The target is mycoredoxin, a small bacterial redox protein. The site is a patch of loops beside the start of a helix, with an exposed tryptophan and two neighbouring arginines. The binder is an 87-residue minibinder.

Target sequence: MIKMYTTSWCPDCVAAKTALKKKGLEFEEIDIEQTEGAAEYVMSVNGGRRSVPTLVYQGDAVSLSNFSRAKLDAYLEKHGLQGA

Starting binder: SKLRRVDVDIFKGDEKVGRIEMYEETSEEIEHDDVQEIVMDVIKKVRKKLKKPINKVPLGMQAFLKLKESDEVEVNVDGYKIKIKIN

All structures and binding outcomes here are computed, not measured. At the start, the binder's first helix runs past the target's Trp9, Asp12, Arg49 and Arg50, while its second helix meets Trp9 and Pro11. Each round makes substitutions in the parent, the best binder so far, so a replaced residue is always the binder's.

Round 1 puts asparagine in place of both Arg4 and His32, lysine in place of Met40 and threonine in place of Val57. Arg4 and Val57 make little or no contact; His32 meets target Asp12 and Asn66, and Met40 lies against target Trp9, Ile32 and Arg50. Computed binding goes down, and the parent stays. Lys40 loses Ile32, perhaps because a charge suits this greasy spot poorly.

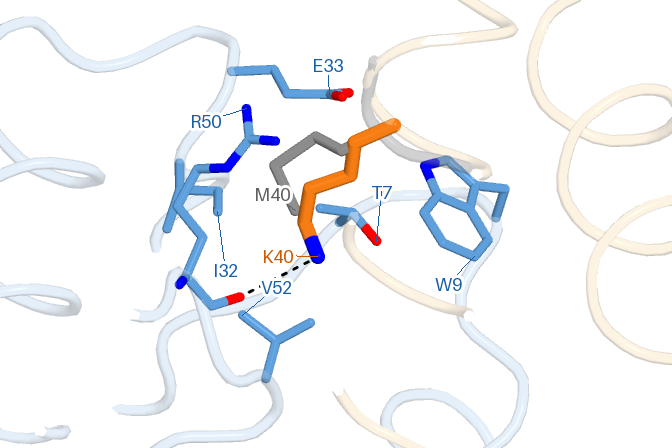
Lysine (orange, new) in place of Met40 (gray, old), with target residues including Trp9, Ile32 and Arg50 in blue. Here and below, any dashes link polar atoms that lie close in one sampled model; the discussion ignores those that don't recur across predictions.

Round 2 has asparagine in place of Asp41, which pairs with target Arg50. Near target Pro11, isoleucine replaces both Gly60 and Met61, and methionine replaces Phe64. The variant underperforms badly in silico. It has no reliable docked structure, so a lost salt bridge and a crowded second helix are only possible causes.

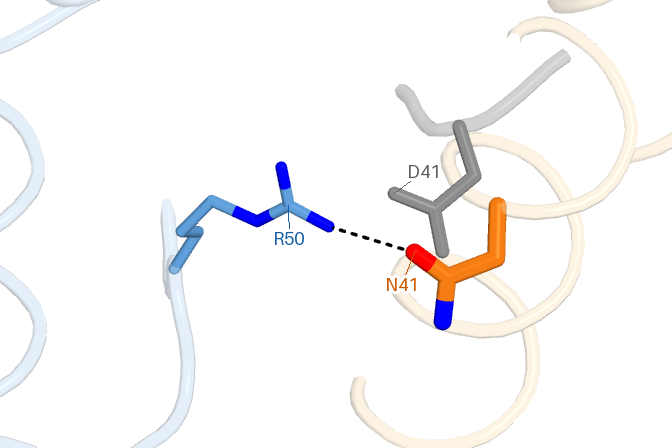
Asparagine in place of Asp41, beside target Arg50.

Round 3 tries threonine in place of Asp33 and Asn55, glutamate in place of Met40 and methionine in place of Leu59. Asp33 pairs with target Arg49, Asn55 hydrogen-bonds to target Ser8, and the others touch Trp9. The set is predicted to impair binding severely, and its placement is uncertain. Burying an acid at position 40 may be costly.

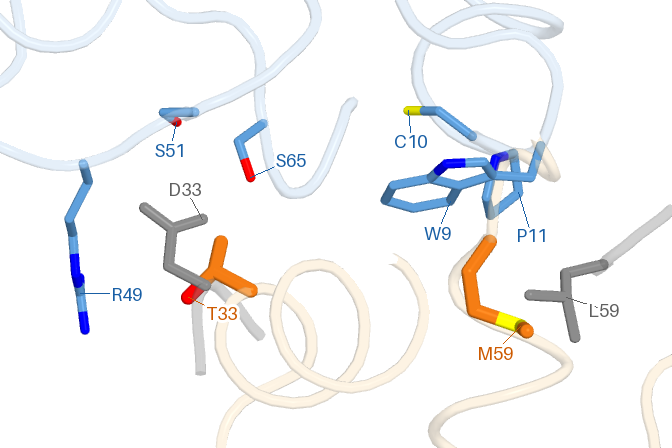
Threonine in place of Asp33 and methionine in place of Leu59, overlaid on the parent's pose near target Arg49 and Trp9.

Round 4 brings aspartate in place of Glu37, serine in place of Met40, phenylalanine in place of Met61 and isoleucine in place of the noncontacting Val73. Glu37 and Met40 both touch target Arg50, and Met61 rests on target Pro11 and Asp12. Computed binding falls steeply. No clear arrangement emerges, but the shorter side chains at 37 and 40 may fall short of their partners.

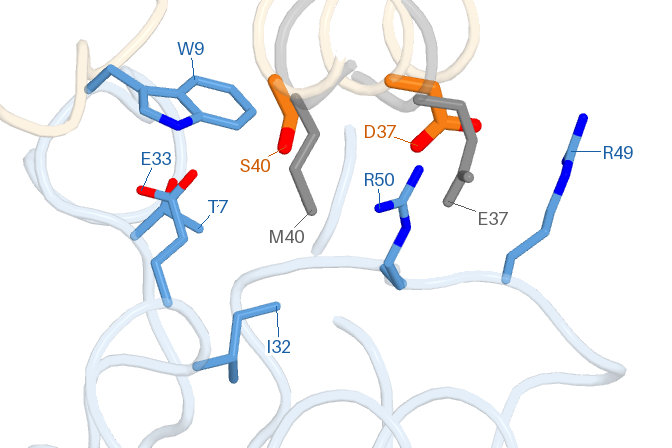
Serine in place of Met40 and aspartate in place of Glu37, overlaid on the parent's pose near target Trp9 and Arg50.

In round 5, serine replaces Asp34, methionine Gln36, proline Lys56 and tryptophan Phe64. On the target, Asp34 pairs with Arg49, Gln36 hydrogen-bonds to Asp12, Ser65 and the Val52 backbone, Lys56 grazes Ser8, and Phe64 covers Trp9 and Pro11. These substitutions are expected to reduce affinity. Trp64 keeps both partners, but Ser34 offers only a hydrogen bond and Met36 only packing, so weaker polar pairing is a plausible cause.

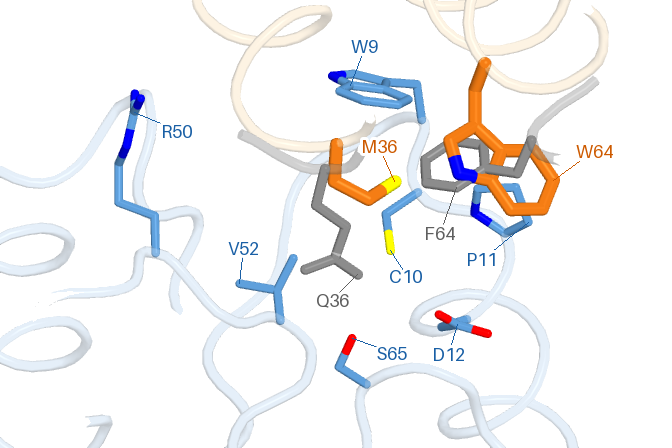
Methionine in place of Gln36 and tryptophan in place of Phe64, with target Trp9, Pro11 and Val52.

Round 6 places lysine at Ser27, proline at Gln36, phenylalanine at Glu37 and tyrosine at Arg47. Their target partners include, respectively, Arg49 (faintly), Val52, Arg50 and Glu33. Predicted binding is far poorer, with no dependable pose. Proline could distort the first helix, and neither aromatic residue can form a salt bridge.

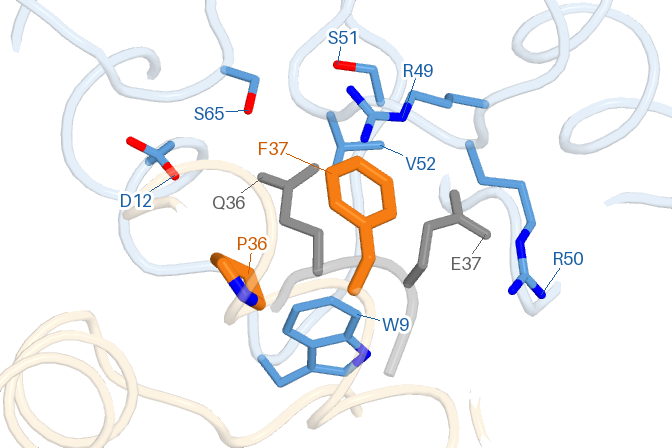
Phenylalanine in place of Glu37 and proline in place of Gln36, overlaid on the parent's pose near target Arg50 and Val52.

Round 7 puts phenylalanine in place of Arg19 and lysine in place of Glu24, two strand residues without lasting target contact. Computed binding goes up, and this becomes the parent. Lys24 sits near target Arg50, a like charge, so direct contacts do not explain the gain. The binder may settle differently: its Ser27 and Glu31 now engage target Arg49, while its Gln36 loses target Ser65 and its Arg47 loses target Glu33.

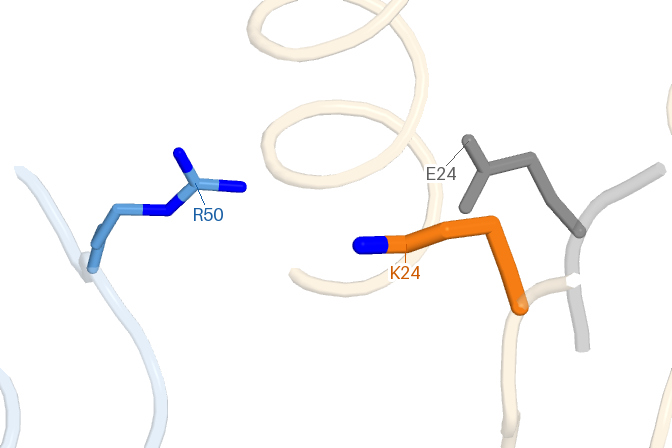
Lysine in place of Glu24, near target Arg50.

Round 8 tries isoleucine in place of that Lys24 and alanine in place of Gly60, which just brushes target Trp9. The pair strongly underperforms in silico. The like-charge contact disappears and Ala60 meets Trp9, but binder Val57 and Leu65 lose target Ser8 and Pro11. Even a methyl group may displace the second helix.

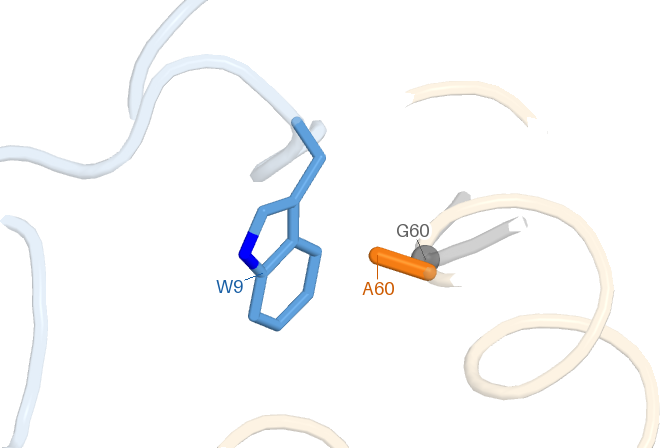
Alanine in place of Gly60, beside target Trp9.

In round 9, glutamate replaces Gln36, aspartate Glu37, tyrosine Asp41 and alanine Lys56. In this parent, Gln36 bonds to target Val52, both acids pair with target Arg50, and Lys56 pairs with target Glu33. Expected affinity drops sharply. The complex is too uncertain to read, though disturbing several charge pairs could account for it.

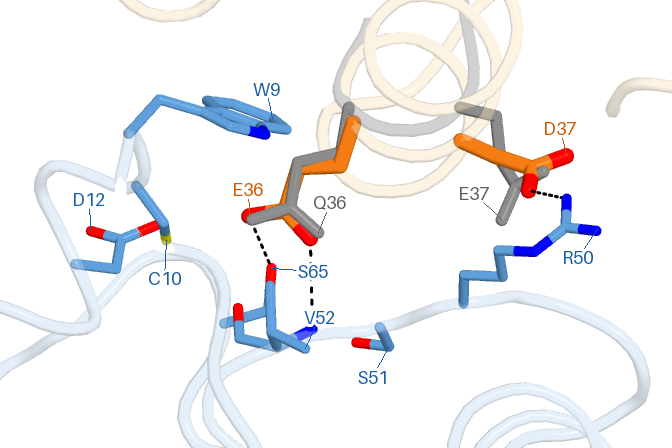
Glutamate in place of Gln36 and aspartate in place of Glu37, with target Asp12, Arg50 and Val52.

Round 10 combines glutamate in place of Gln36, the partner of target Val52, with asparagine in place of Gly60, beside target Trp9. This is predicted to impair binding greatly. Glu36 keeps the backbone bond and adds one to target Ser65, but lies near target Asp12. Repulsion there, or bulk at position 60, may be responsible.

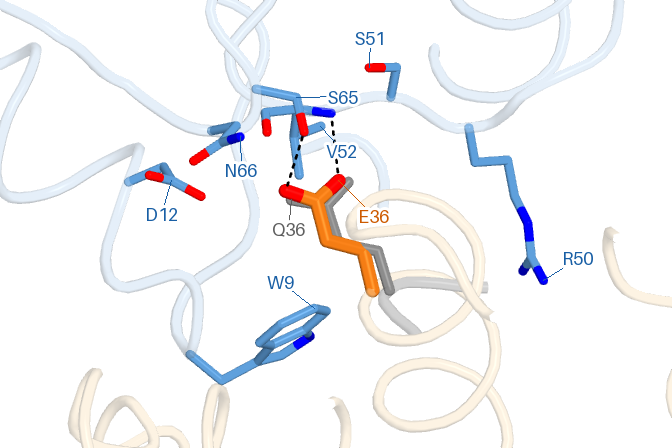
Glutamate in place of Gln36, among target Asp12, Val52 and Ser65.

Round 11 has alanine in place of Asp41 and tyrosine in place of Lys56, the partners of target Arg50 and Glu33. Computed binding goes far down. Ala41 makes no lasting contact and Tyr56 only skims target Trp9, which suggests that one or both salt bridges matter.

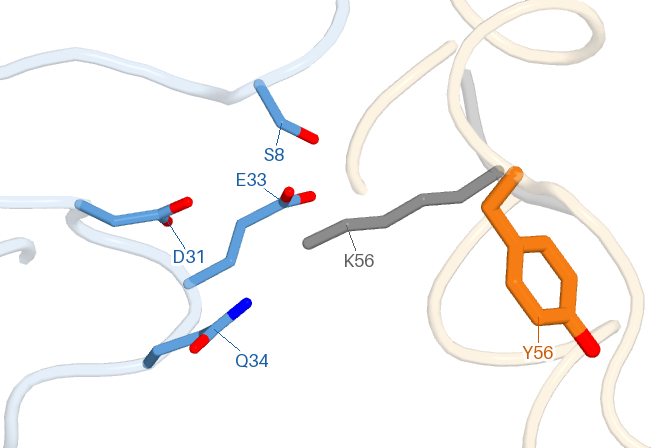
Tyrosine in place of Lys56, near target Ser8 and Glu33.

Round 12 introduces proline at Glu31, phenylalanine at Glu37, glycine at Ile43 and glutamate at Leu65. The old residues touch target Arg49, Arg50, Trp9 and Pro11, respectively. The design underperforms heavily in silico and cannot be placed reliably. It probably gives up too much charge pairing and nonpolar surface at once.

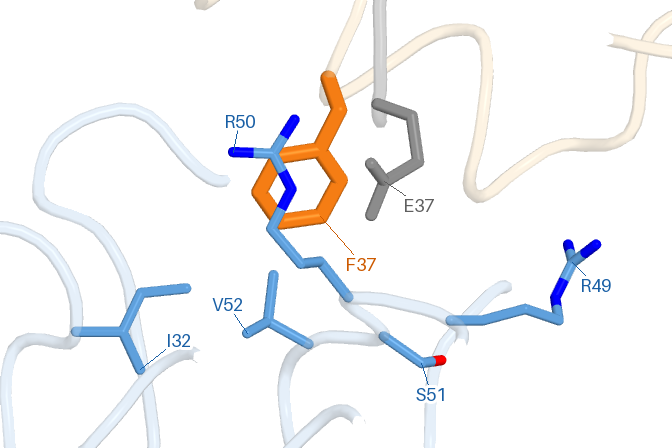
Phenylalanine in place of Glu37, by target Arg49 and Arg50.

Round 13 uses glutamate in place of Asp41, which pairs with target Arg50, and methionine in place of Ile43, which leans on target Trp9. A large loss of affinity is predicted. Both contacts survive, but binder Ser27 and Leu65 lose theirs, so the longer side chains may shift the fit.

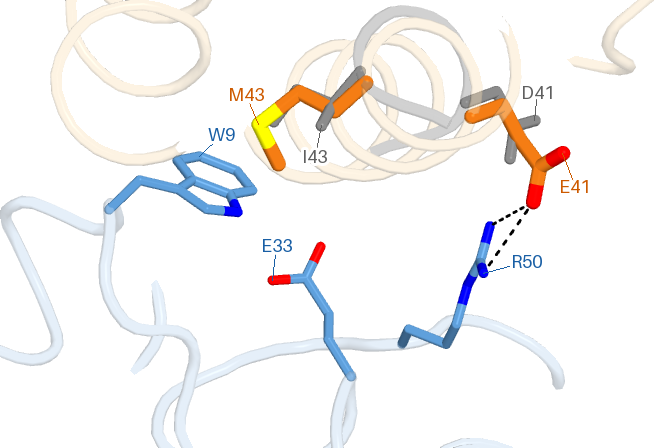
Methionine in place of Ile43 and glutamate in place of Asp41, with target Trp9 and Arg50.

In round 14, serine replaces His32, tryptophan Glu37, methionine Ile43 and tyrosine Phe64. His32 bonds to target Asp12, Ser65 and Asn66, Glu37 holds target Arg50, and the others flank Trp9. Computed binding plunges, leaving no trustworthy structure. Losing the His32 and Glu37 interactions is a reasonable guess at why.

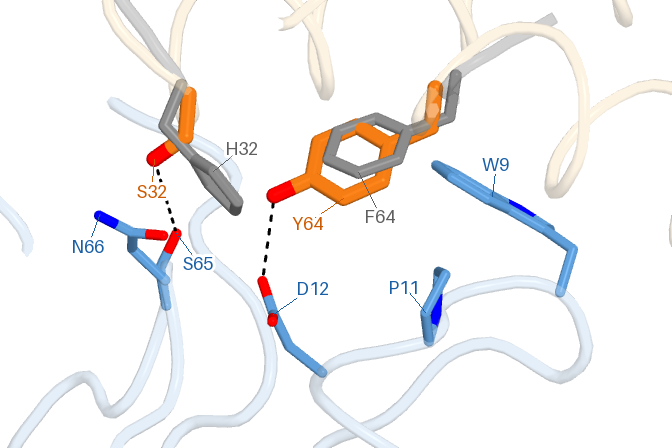
Tyrosine in place of Phe64 and serine in place of His32, with target Trp9, Pro11, Asp12 and Asn66.

Round 15 puts alanine in place of Asp33, which touches target Arg49 and hydrogen-bonds to target Ser51 and Ser65, and leucine in place of Ile43, on Trp9. The variant underperforms in silico. Both new residues still pack, but alanine cannot bond to the serines, and binder Ser27 and Glu31 release Arg49. That polar network likely depends on the aspartate.

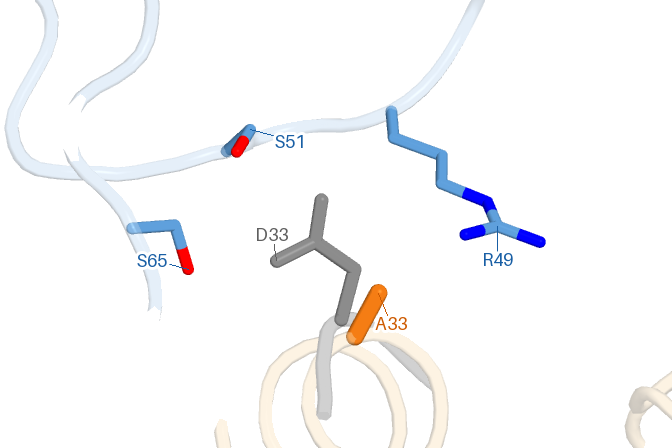
Alanine in place of Asp33, with target Arg49, Ser51 and Ser65.

Round 16 sets aspartate at Glu31, asparagine at His32, serine at Met40 and glycine at Met61. Glu31 meets target Arg49, His32 target Asp12, and both methionines Trp9. This is expected to reduce affinity drastically. The pose is unresolved, but every replacement is smaller and may leave gaps.

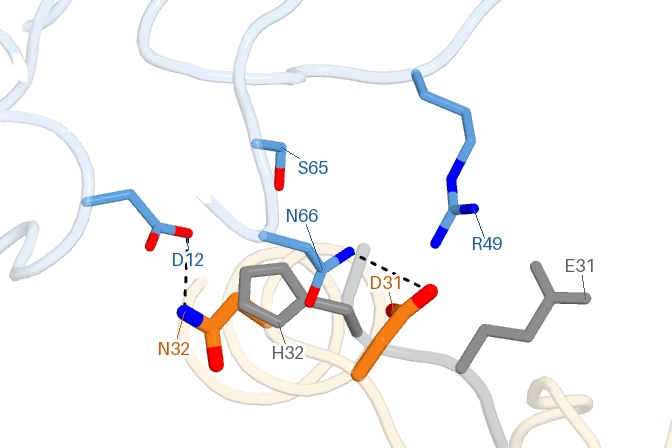
Asparagine in place of His32 and aspartate in place of Glu31, near target Asp12, Arg49 and Ser65.

In round 17, asparagine replaces Asp33, valine Gln36, tyrosine Lys56 and methionine Gly60. On the target, the first three bond to Ser51 and Ser65, to Val52 and to Glu33, while Gly60 grazes Trp9. Computed binding is much weaker, with no settled geometry. Lost polar bonds and crowding at position 60 could both contribute.

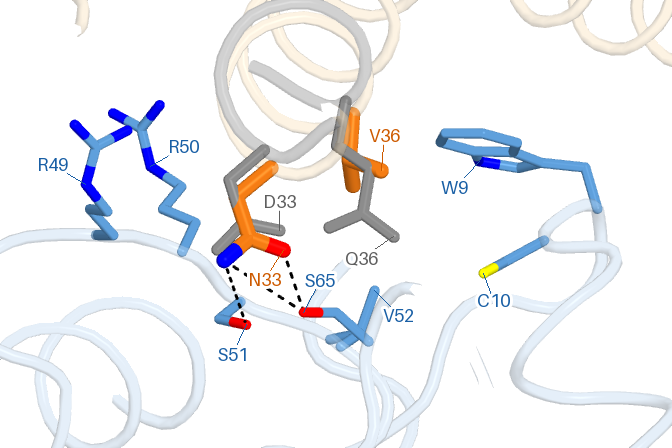
Asparagine in place of Asp33 and valine in place of Gln36, with target Ser51, Val52 and Ser65.

Round 18 has isoleucine in place of Val8, phenylalanine in place of Met40, arginine in place of Lys45 and leucine in place of Phe64. Val8 and Lys45 lack steady contacts; Met40 touches target Trp9, Ile32 and Arg50, and Phe64 target Trp9 and Pro11. The design outperforms the parent in silico and is kept. Phe40 retains methionine's partners and adds target Thr7 and Glu33, while Leu64 holds the same partners as before. The ring plausibly fills the hollow better, though no substitution here is tested alone.

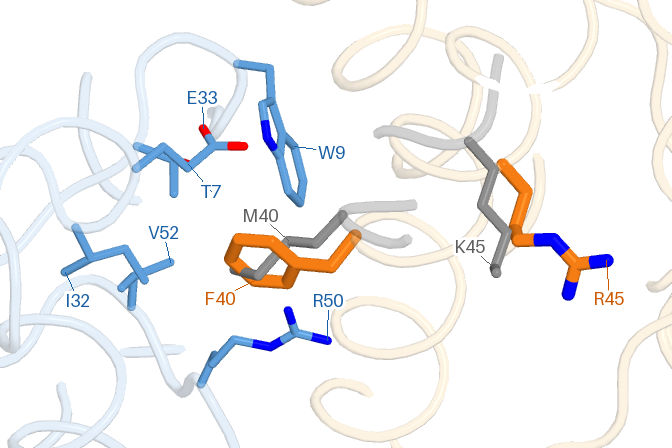
Phenylalanine in place of Met40 and arginine in place of Lys45, with target Thr7, Trp9, Ile32, Glu33 and Arg50.

This last design is the best overall, with predicted binding far above the start. It carries Phe19 and Lys24 from round 7, plus Ile8, Phe40, Arg45 and Leu64.

Final binder: SKLRRVDIDIFKGDEKVGFIEMYKETSEEIEHDDVQEIVFDVIKRVRKKLKKPINKVPLGMQALLKLKESDEVEVNVDGYKIKIKIN

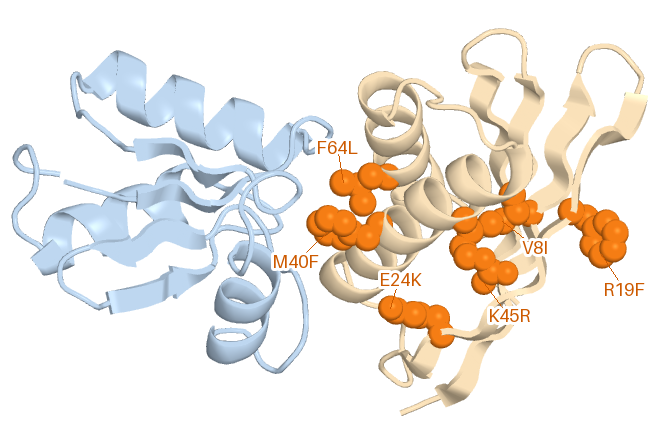
The final complex, with the target pale blue, the binder pale orange and side chains changed from the start as orange spheres.

The predictions favor a nonpolar cradle for target Trp9 and Pro11, built from binder Val39, Ile43, Met61, Leu64 and Leu65, with a large hydrophobic residue such as phenylalanine at 40. Around it they favor complementary charges: Glu31 and Asp34 for target Arg49, Glu37 and Asp41 for target Arg50, and Lys56 for target Glu33. Binder His32, Asp33 and a neutral Gln36 supply hydrogen bonds to the target's Asp12, Ser51, Ser65 and exposed backbone.

Because substitutions always come in groups, the cautions are inferences. The computed results argue against charged or small residues at binder position 40, anything larger than glycine at 60, an acid or proline at 36, and removing or even resizing the acids that hold target Arg50.